A binder for this site on a Comamonadaceae histidine kinase has to cover a helical surface of mixed chemistry. Methionine, leucine, valine and alanine side chains lie close to arginines and a histidine, so burying the nonpolar groups risks cutting their polar neighbours off from water.

Target sequence: MKAAPGARSWIAAGVRHELLTRALPALRHDMAAPVSVIRMALLMLKRQIGAPVVDAVVCEERVALIDNQVSELVEGIRSLRDWELATTDDGITRSALVAQCVGLMRAAFDMHGVELAVDAALEPQADETRWPQGAALRYLVLGGLGYLHDGASEAGTIRIEADGGNALRLSALPRESAGASPVLDAHRAPRALAIDAIALQSLAEDLGYTVALERDSVRFPLAPG

Starting minibinder, 63 residues: GNVDRLLRLMDHFLDNIDDPNAFSDEDKRDIISQVEEILADPGLDPDDRLLAEMFVEFLRGEL

Modelled complex:
Amino acid sequence: MKAAPGARSWIAAGVRHELLTRALPALRHDMAAPVSVIRMALLMLKRQIGAPVVDAVVCEERVALIDNQVSELVEGIRSLRDWELATTDDGITRSALVAQCVGLMRAAFDMHGVELAVDAALEPQADETRWPQGAALRYLVLGGLGYLHDGASEAGTIRIEADGGNALRLSALPRESAGASPVLDAHRAPRALAIDAIALQSLAEDLGYTVALERDSVRFPLAPG
Amino acid sequence: GNVDRLLRLMDHFLDNIDDPNAFSDEDKRDIISQVEEILADPGLDPDDRLLAEMFVEFLRGEL
């Protein structure tokens, strides 16, 4: 069944909301962890300063750690703009796009017994093409991962591959061990708002991208159209 | 998960740091034991591992 045009826009917005909700624990951690390190380092620095003999090397190490973690926190806050569709950007390389999205989702997928495997061709390379609309591309990658995660109940691995110079292919691969325990397989439980083919297609159309969907595979070019 | 547990333990400790009666030596030893369980997780991210190690170091210095 196809939704009316206005309803398709709401479906896409709802899919983006669900995908961001799934990424939120990692985004929260990226800000909370540096703050916690800074607070602990400050306590340790206060103890050292109050000691009978102040060890300047230890103090200097604590200050350097704080400075580094403030920089990490600033980058974490700035990265929130990566999800704003209206934000102008300088573009993103394919390798950076994949690394960022995998970094957000690996821990959650690991908890569900699904390995994210990134092809070696997607390691950073010199002079990679930069693709515009980074926020849209991030939602598409998360959408493709969600589609495979929610739909492939027997998947042990989701593989992310380069498809030529201009596209990505995501594939769900079965578990190699036949004895994988279904008791630990919480990702097999239906979600109320699963990322199904209609959801992913609505997301892609709203963002201006073409996706090729199969039950166990998603392919999309990084150029709009 | 273990990272969420670590951060909750640290937030609880840090939010009460100015109260000298908030944590007994027994409470501190219990926190250390819990954080050492978390450190046994081989999947703990290096930054979270550093944080957990600093927390144990600080608590042991308080005993």

All structures and outcomes described here were predicted by computation, and none was measured in an assay. The starting binder met the target mainly through its first and third helices. Each new design was made from the best design so far and ranked against it.

The first design carried Phe58Gln, in the binder's third helix. Phe58 had rested against target Met40, Leu43, Met44 and Arg47, with a backbone hydrogen bond to that arginine. The design ranked lower than the start, and it could not be placed reliably on the target. Glutamine has a polar amide where phenylalanine has a broad ring, and it probably covered this largely nonpolar patch poorly.

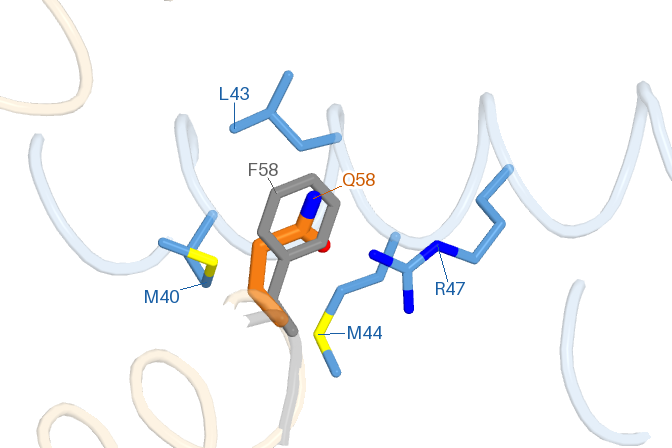
Phe58Gln laid onto the earlier pose, with the old side chain gray, the new one orange, and target Met40, Leu43, Met44 and Arg47 blue. Only one of the repeated predictions is pictured each time, with dashes for its possible hydrogen bonds; only those that persist from model to model count as bonds in the text.

Leu7Tyr changed a residue of the first helix that had only grazed target His29, Ala32 and Ser36. This design ranked higher and became the best design so far. The tyrosine lay against target His29, Ala33 and Ser36, while binder Leu51 gained contact with target Met40. The longer side chain seems to have bridged a gap that leucine left open, and a ring with a hydroxyl is a reasonable match for such a partly polar surface.

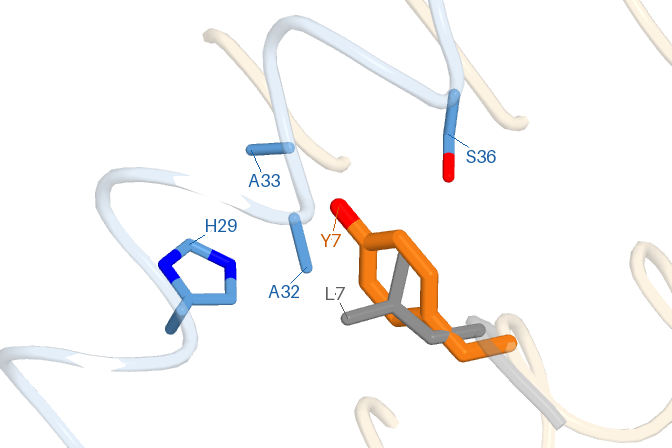
Leu7Tyr beside target His29, Ala32, Ala33 and Ser36.

With Tyr7 carried forward, Phe58Asp replaced the ring that covered target Met40, Leu43, Met44 and Arg47. The result ranked far lower, and no dependable binding arrangement emerged. An acid might look like a partner for Arg47, but aspartate is short, and its charge would probably have sat among the methionines and leucine, with little to repay the loss of surrounding water.

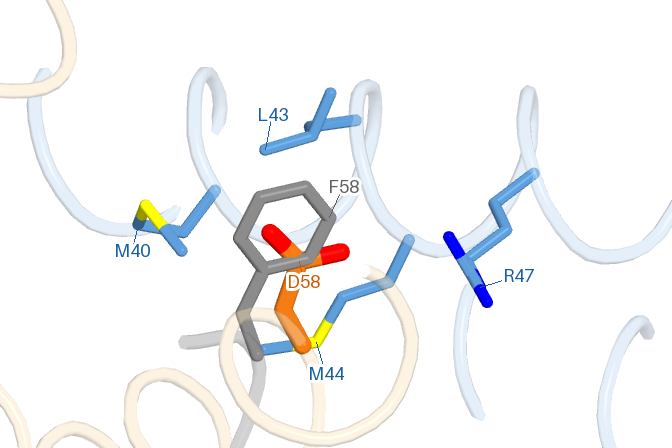
Phe58Asp with target Met40, Leu43, Met44 and Arg47.

The next design combined Leu14Tyr and Phe58Glu. Leu14, in the first helix, had touched target Arg39 and Leu43, while Phe58 had occupied the patch running from target Met40 to Arg47. The pair ranked far lower and left the binder's position uncertain. Another acid in place of the ring was a plausible cause, but the effect of Tyr14 could not be separated from it.

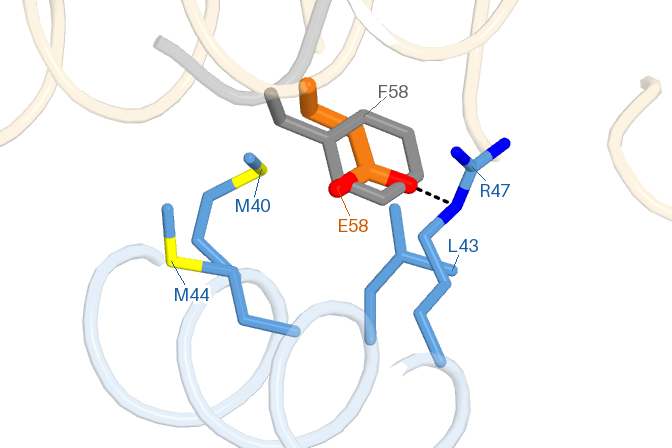
Phe58Glu, one of the two mutations, with target Met40, Leu43, Met44 and Arg47.

Phe55Asn altered a third-helix residue that had leaned on target Met40. It ranked lower. Asparagine hardly reached the methionine, and the first helix's contacts shifted too: binder Phe13 picked up Met40 as binder Met10 lost it, binder Leu14 left target Leu43, and binder Asp11 lost a salt bridge to target Arg39. The ring at position 55 may therefore have both covered Met40 and supported the side chains around it.

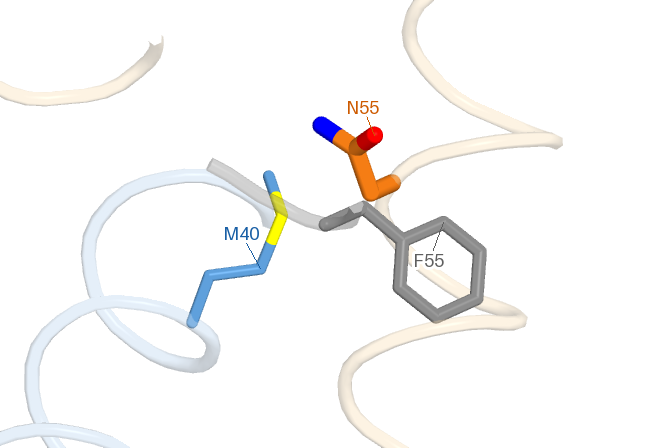
Phe55Asn next to target Met40.

Asp47Trp and Asp48Gln came together, near the beginning of the third helix. Binder Asp47 had made no lasting contact with the target, whereas Asp48 had touched target His29 and formed a hydrogen bond with it. This design also ranked lower. Trp47 reached target Leu65, but Gln48 found no stable partner. Binder Tyr7 lost His29 as well, and the Asp11 salt bridge disappeared, among other shifts. Letting go of the histidine could explain the drop, although neither mutation was tested alone.

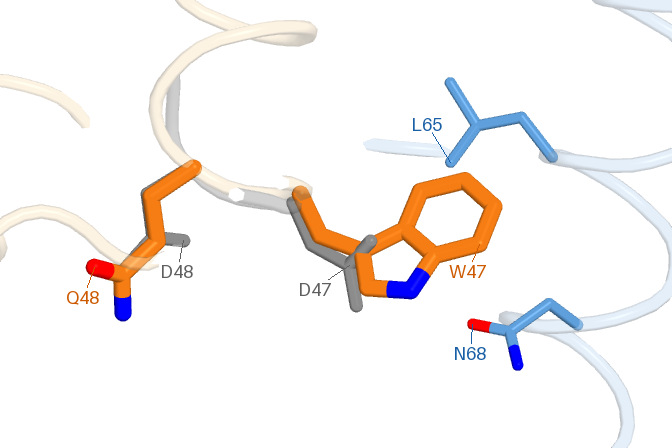
Asp47Trp and Asp48Gln with target Leu65 and Asn68, the old binder laid onto the new pose.

Phe13Trp enlarged a first-helix ring that had only brushed target Leu43. The design ranked far lower, with no trustworthy model of the complex. So light a contact does not explain so large a loss. One possibility is that the bulkier indole did not fit among the binder's own helices.

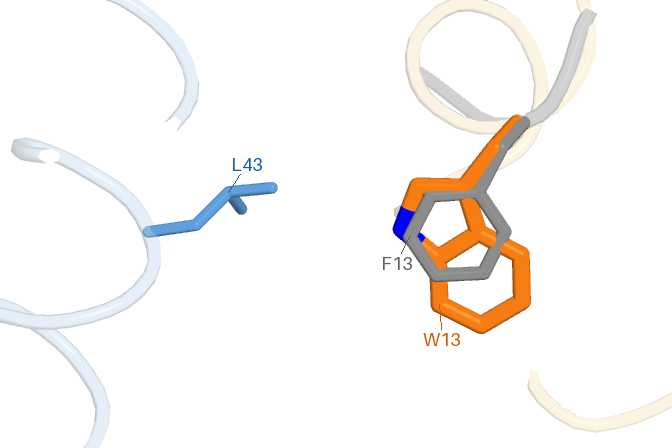
Phe13Trp laid onto the earlier pose, near target Leu43.

Met10Phe was then paired with Phe58Glu. Binder Met10 had touched target Met40 from the first helix, and Phe58 had contacted the same methionine along with Leu43, Met44 and Arg47. The combination ranked far lower, and its placement on the target was unresolved. Both designs containing Glu58 had now fared badly, which cast suspicion on the acid and said little about phenylalanine at position 10.

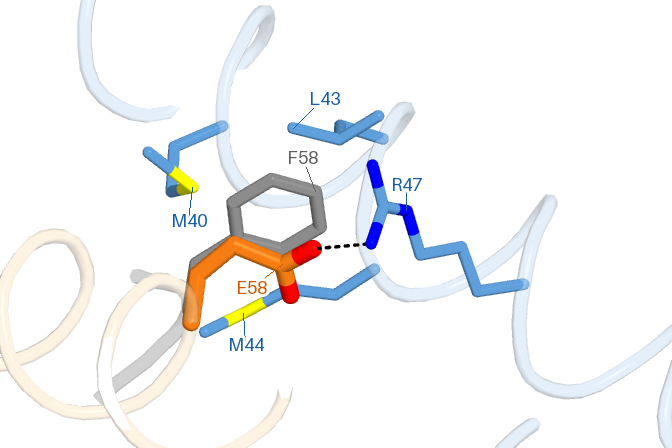
The Phe58Glu mutation of this pair, with target Met40, Leu43, Met44 and Arg47.

Leu51Ser shortened a third-helix side chain that had sat against target Ser36, Val37 and Met40. The ranking stayed about the same, and leucine was kept. Serine only skimmed Val37, binder Met54 lost that valine, and binder Asp48 lost its hydrogen bond to target His29. In return, binder Leu14 gained contact with Met40 and a backbone hydrogen bond to target Arg39, while binder Asp11 traded its salt bridge for a hydrogen bond to Ser36. These gains may have offset the losses.

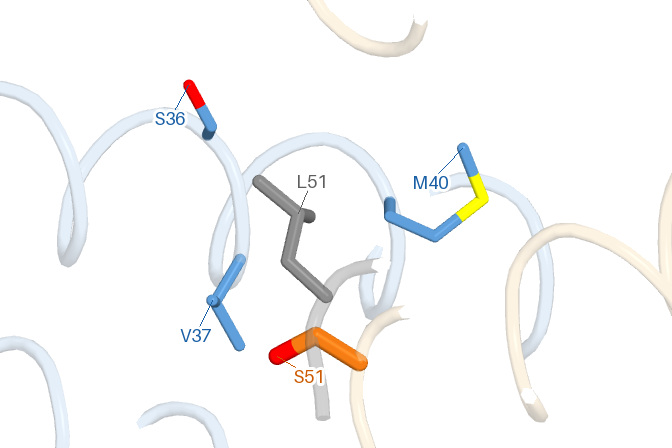
Leu51Ser with target Ser36, Val37 and Met40.

Another design joined Leu14Phe to Phe58Tyr. Leu14 had contacted target Arg39 and Leu43, and Phe58 had spanned target Met40, Leu43, Met44 and Arg47. It ranked higher, so both mutations joined Tyr7 in the best design so far. Tyr58 preserved the old ring's contacts, including the backbone hydrogen bond. Phe14 kept the leucine's partners and added Met40, and binder Phe13 settled against Leu43. Binder Asp11 and Asp15 both lost salt bridges to Arg39, which suggests that fuller nonpolar coverage was worth more here than those charge pairs. Neither mutation could be credited on its own.

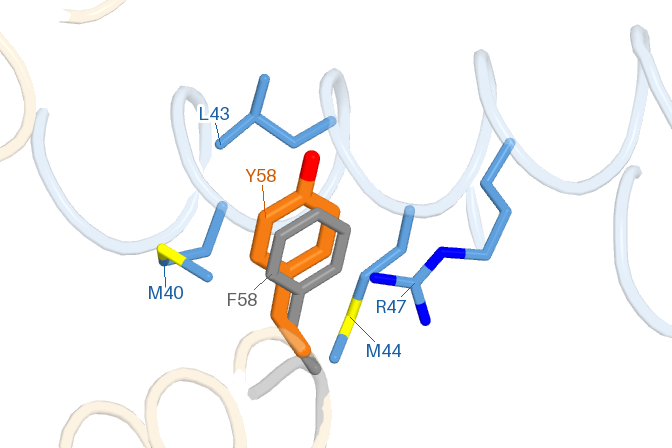
Phe58Tyr, one of the two mutations, with target Met40, Leu43, Met44 and Arg47.

Tyr58Gln next exchanged the new ring, which lay over target Met40, Leu43, Met44 and Arg47, for an amide. This design ranked far lower and had no convincing bound position. Both side chains can form hydrogen bonds, so what tyrosine offered was more likely its flat aromatic surface than its polar tip.

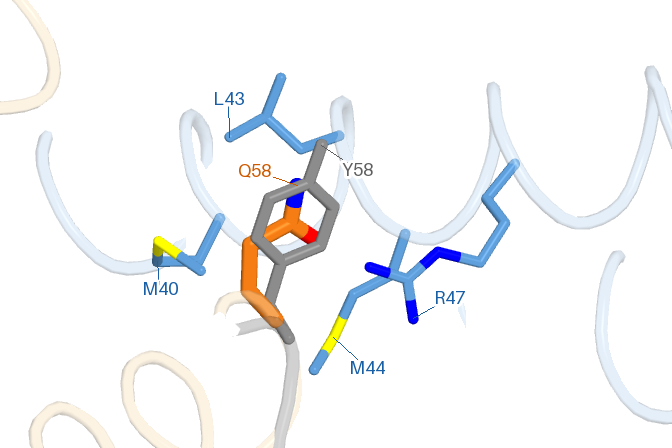
Tyr58Gln laid onto the earlier pose, with target Met40, Leu43, Met44 and Arg47.

Tyr58Asp put a short acid in place of the same ring on the same target patch. Again the design ranked far lower. The binder adopted a different pose, in which Asp58 touched only target Met40. As with the earlier aspartate, the likely problem was a small charged group where broad nonpolar contact had helped to set the binder's orientation.

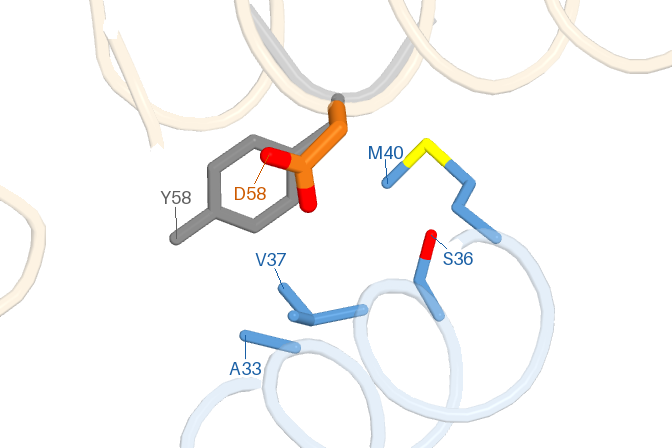
Tyr58Asp with target Ala33, Ser36, Val37 and Met40, the old binder laid onto the new pose.

Near the binder's C terminus, Glu62Leu replaced a residue that had formed a salt bridge with target Arg47. The mutation ranked lower. Leucine made only glancing contact with the arginine and could not pair with its charge. An acid apparently suited this edge of the site, where it could meet the arginine's tip while probably remaining partly in water.

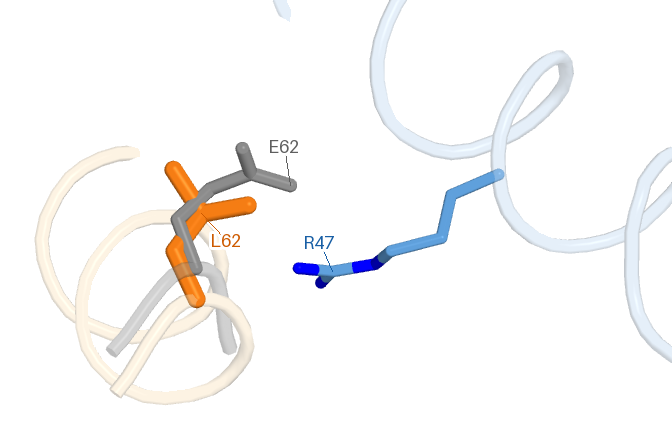
Glu62Leu beside target Arg47.

Leu51Asn returned to the leucine that contacted target Ser36, Val37 and Met40. It ranked far lower. Asparagine stayed against Ser36 and Val37 and made hydrogen bonds to the backbone of target Ala33 and Val37, but it lost Met40. Binder Met54 also lost Val37, and binder Tyr7 shifted from target Ala32 to Ser36. Since serine had been tolerated, the loss of leucine alone was an incomplete explanation. Burying the larger amide may have cost more than its hydrogen bonds returned, or the binder may have adjusted less easily once it carried Phe14 and Tyr58.

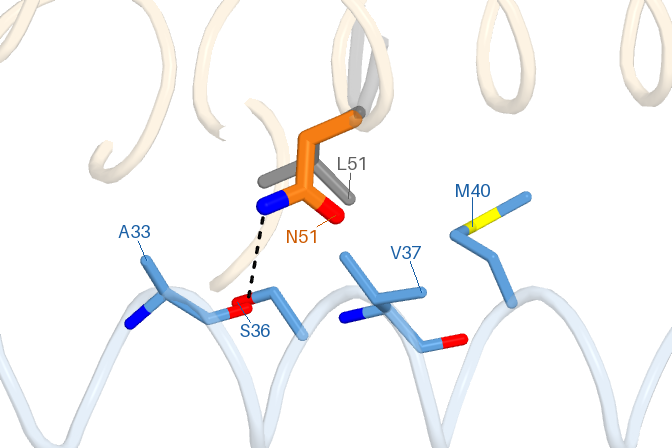
Leu51Asn with target Ala33, Ser36, Val37 and Met40.

Asp47Ile changed the binder aspartate that had no persistent target partner, this time leaving Asp48 in place. The design ranked higher and became the best design so far. Isoleucine nestled against target Ala33, Pro34 and Val37. These compact nonpolar residues offer a carboxylate little, and a branched hydrocarbon probably helped by extending the buried surface over them. The earlier tryptophan had instead reached target Leu65, in a design that also lacked Asp48.

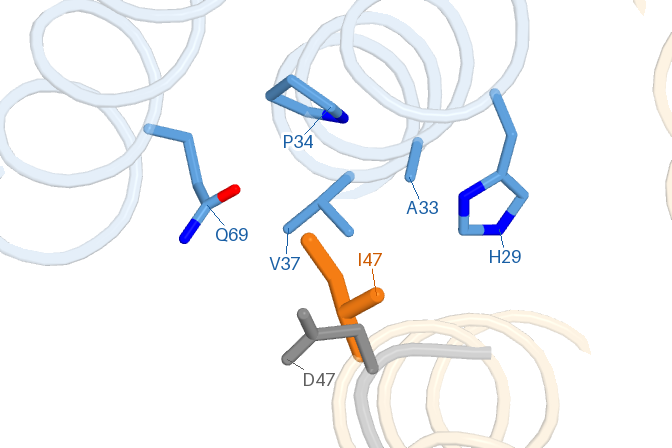
Asp47Ile with target His29, Ala33, Pro34, Val37 and Gln69.

With Ile47 carried forward, Phe14Glu replaced the ring that lay across target Arg39, Met40 and Leu43. This design ranked lower. Glutamate remained against Arg39 and formed a salt bridge with it, but gave up Met40 and Leu43. Binder Phe13 also lost Leu43, and binder Tyr7 lost target Ala32. The new charge pair seemingly could not make up for the uncovered nonpolar surface.

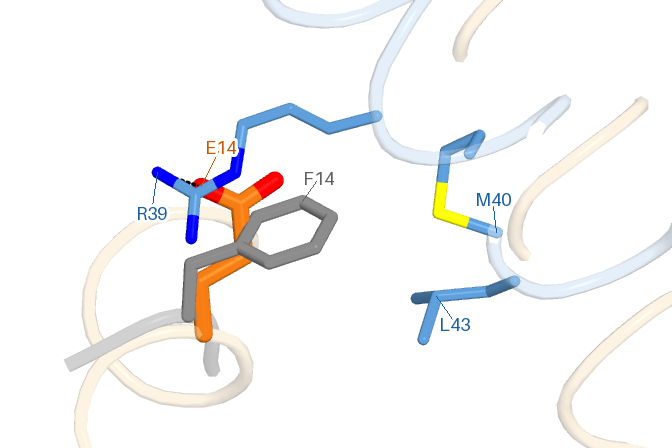
Phe14Glu with target Arg39, Met40 and Leu43.

Met10Leu altered the first-helix residue that rested on target Met40. The design ranked about level with the best design so far, and methionine was retained. Leucine made the same contact, suggesting that either medium-sized nonpolar side chain could serve.

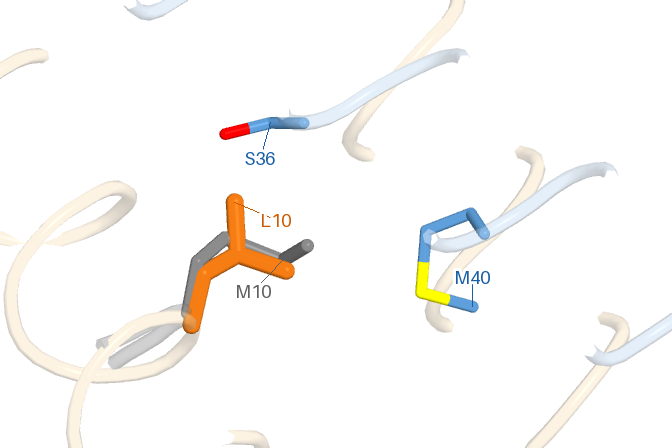
Met10Leu near target Ser36 and Met40.

Ile17Val trimmed a residue in the loop after the first helix, where isoleucine had touched target Leu43. The ranking was essentially unchanged, and the mutation was not carried forward. Valine still reached Leu43, so isoleucine's extra carbon probably added little.

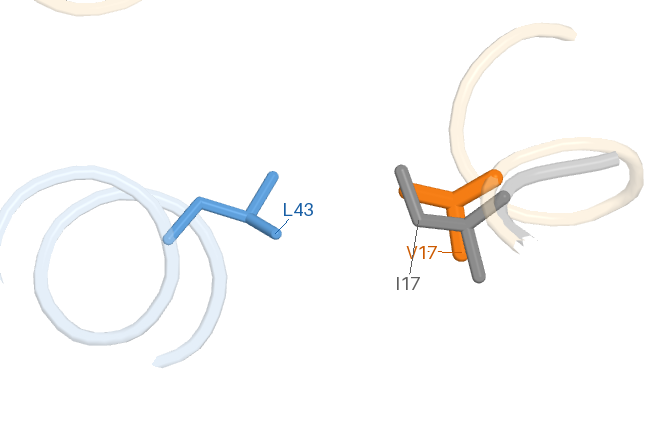
Ile17Val beside target Leu43.

The best design overall carried Leu7Tyr, Leu14Phe, Asp47Ile and Phe58Tyr. It ranked far higher than the start, and its interface was predicted with confidence.

Its sequence: GNVDRLYRLMDHFFDNIDDPNAFSDEDKRDIISQVEEILADPGLDPIDRLLAEMFVEYLRGEL

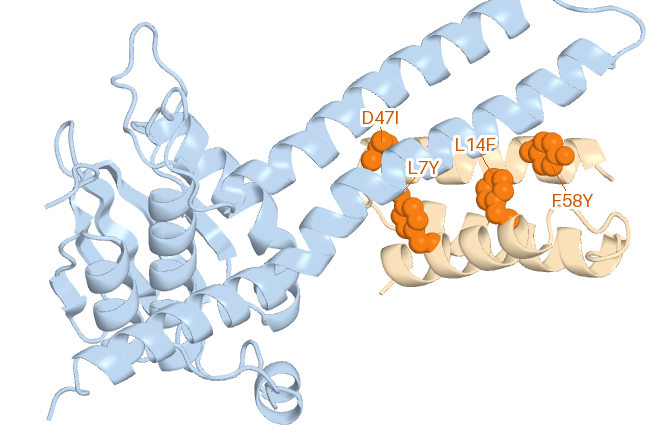
The whole final complex, with the target pale blue, the binder pale orange and the side chains that differ from the start as orange spheres.

The predictions favored a binder that covered the nonpolar stripe of target Val37, Met40, Leu43 and Met44 from two helices. On the third helix, that meant an aromatic ring at position 58, supported by Phe55, Leu51 and Met54, the last of which was never varied. On the first helix, the preferred designs had phenylalanine at 13 and 14, with methionine or leucine at 10, and either isoleucine or valine served at loop position 17. Predicted binding improved when Tyr7 and Ile47 each extended the coverage around target Ala33.

At the edges, the predictions favored keeping acids opposite the target's basic and polar groups: binder Glu62 with target Arg47 and, less directly supported, binder Asp48 with target His29. Binder Glu57 paired with target Arg62 but was not varied. The predictions disfavored an amide or acid at binder position 58, asparagine at 51 or 55, tryptophan at 13, leucine at 62 and glutamate at 14. On this target, a new hydrogen bond or salt bridge bought at the expense of nonpolar contact did not improve predicted binding.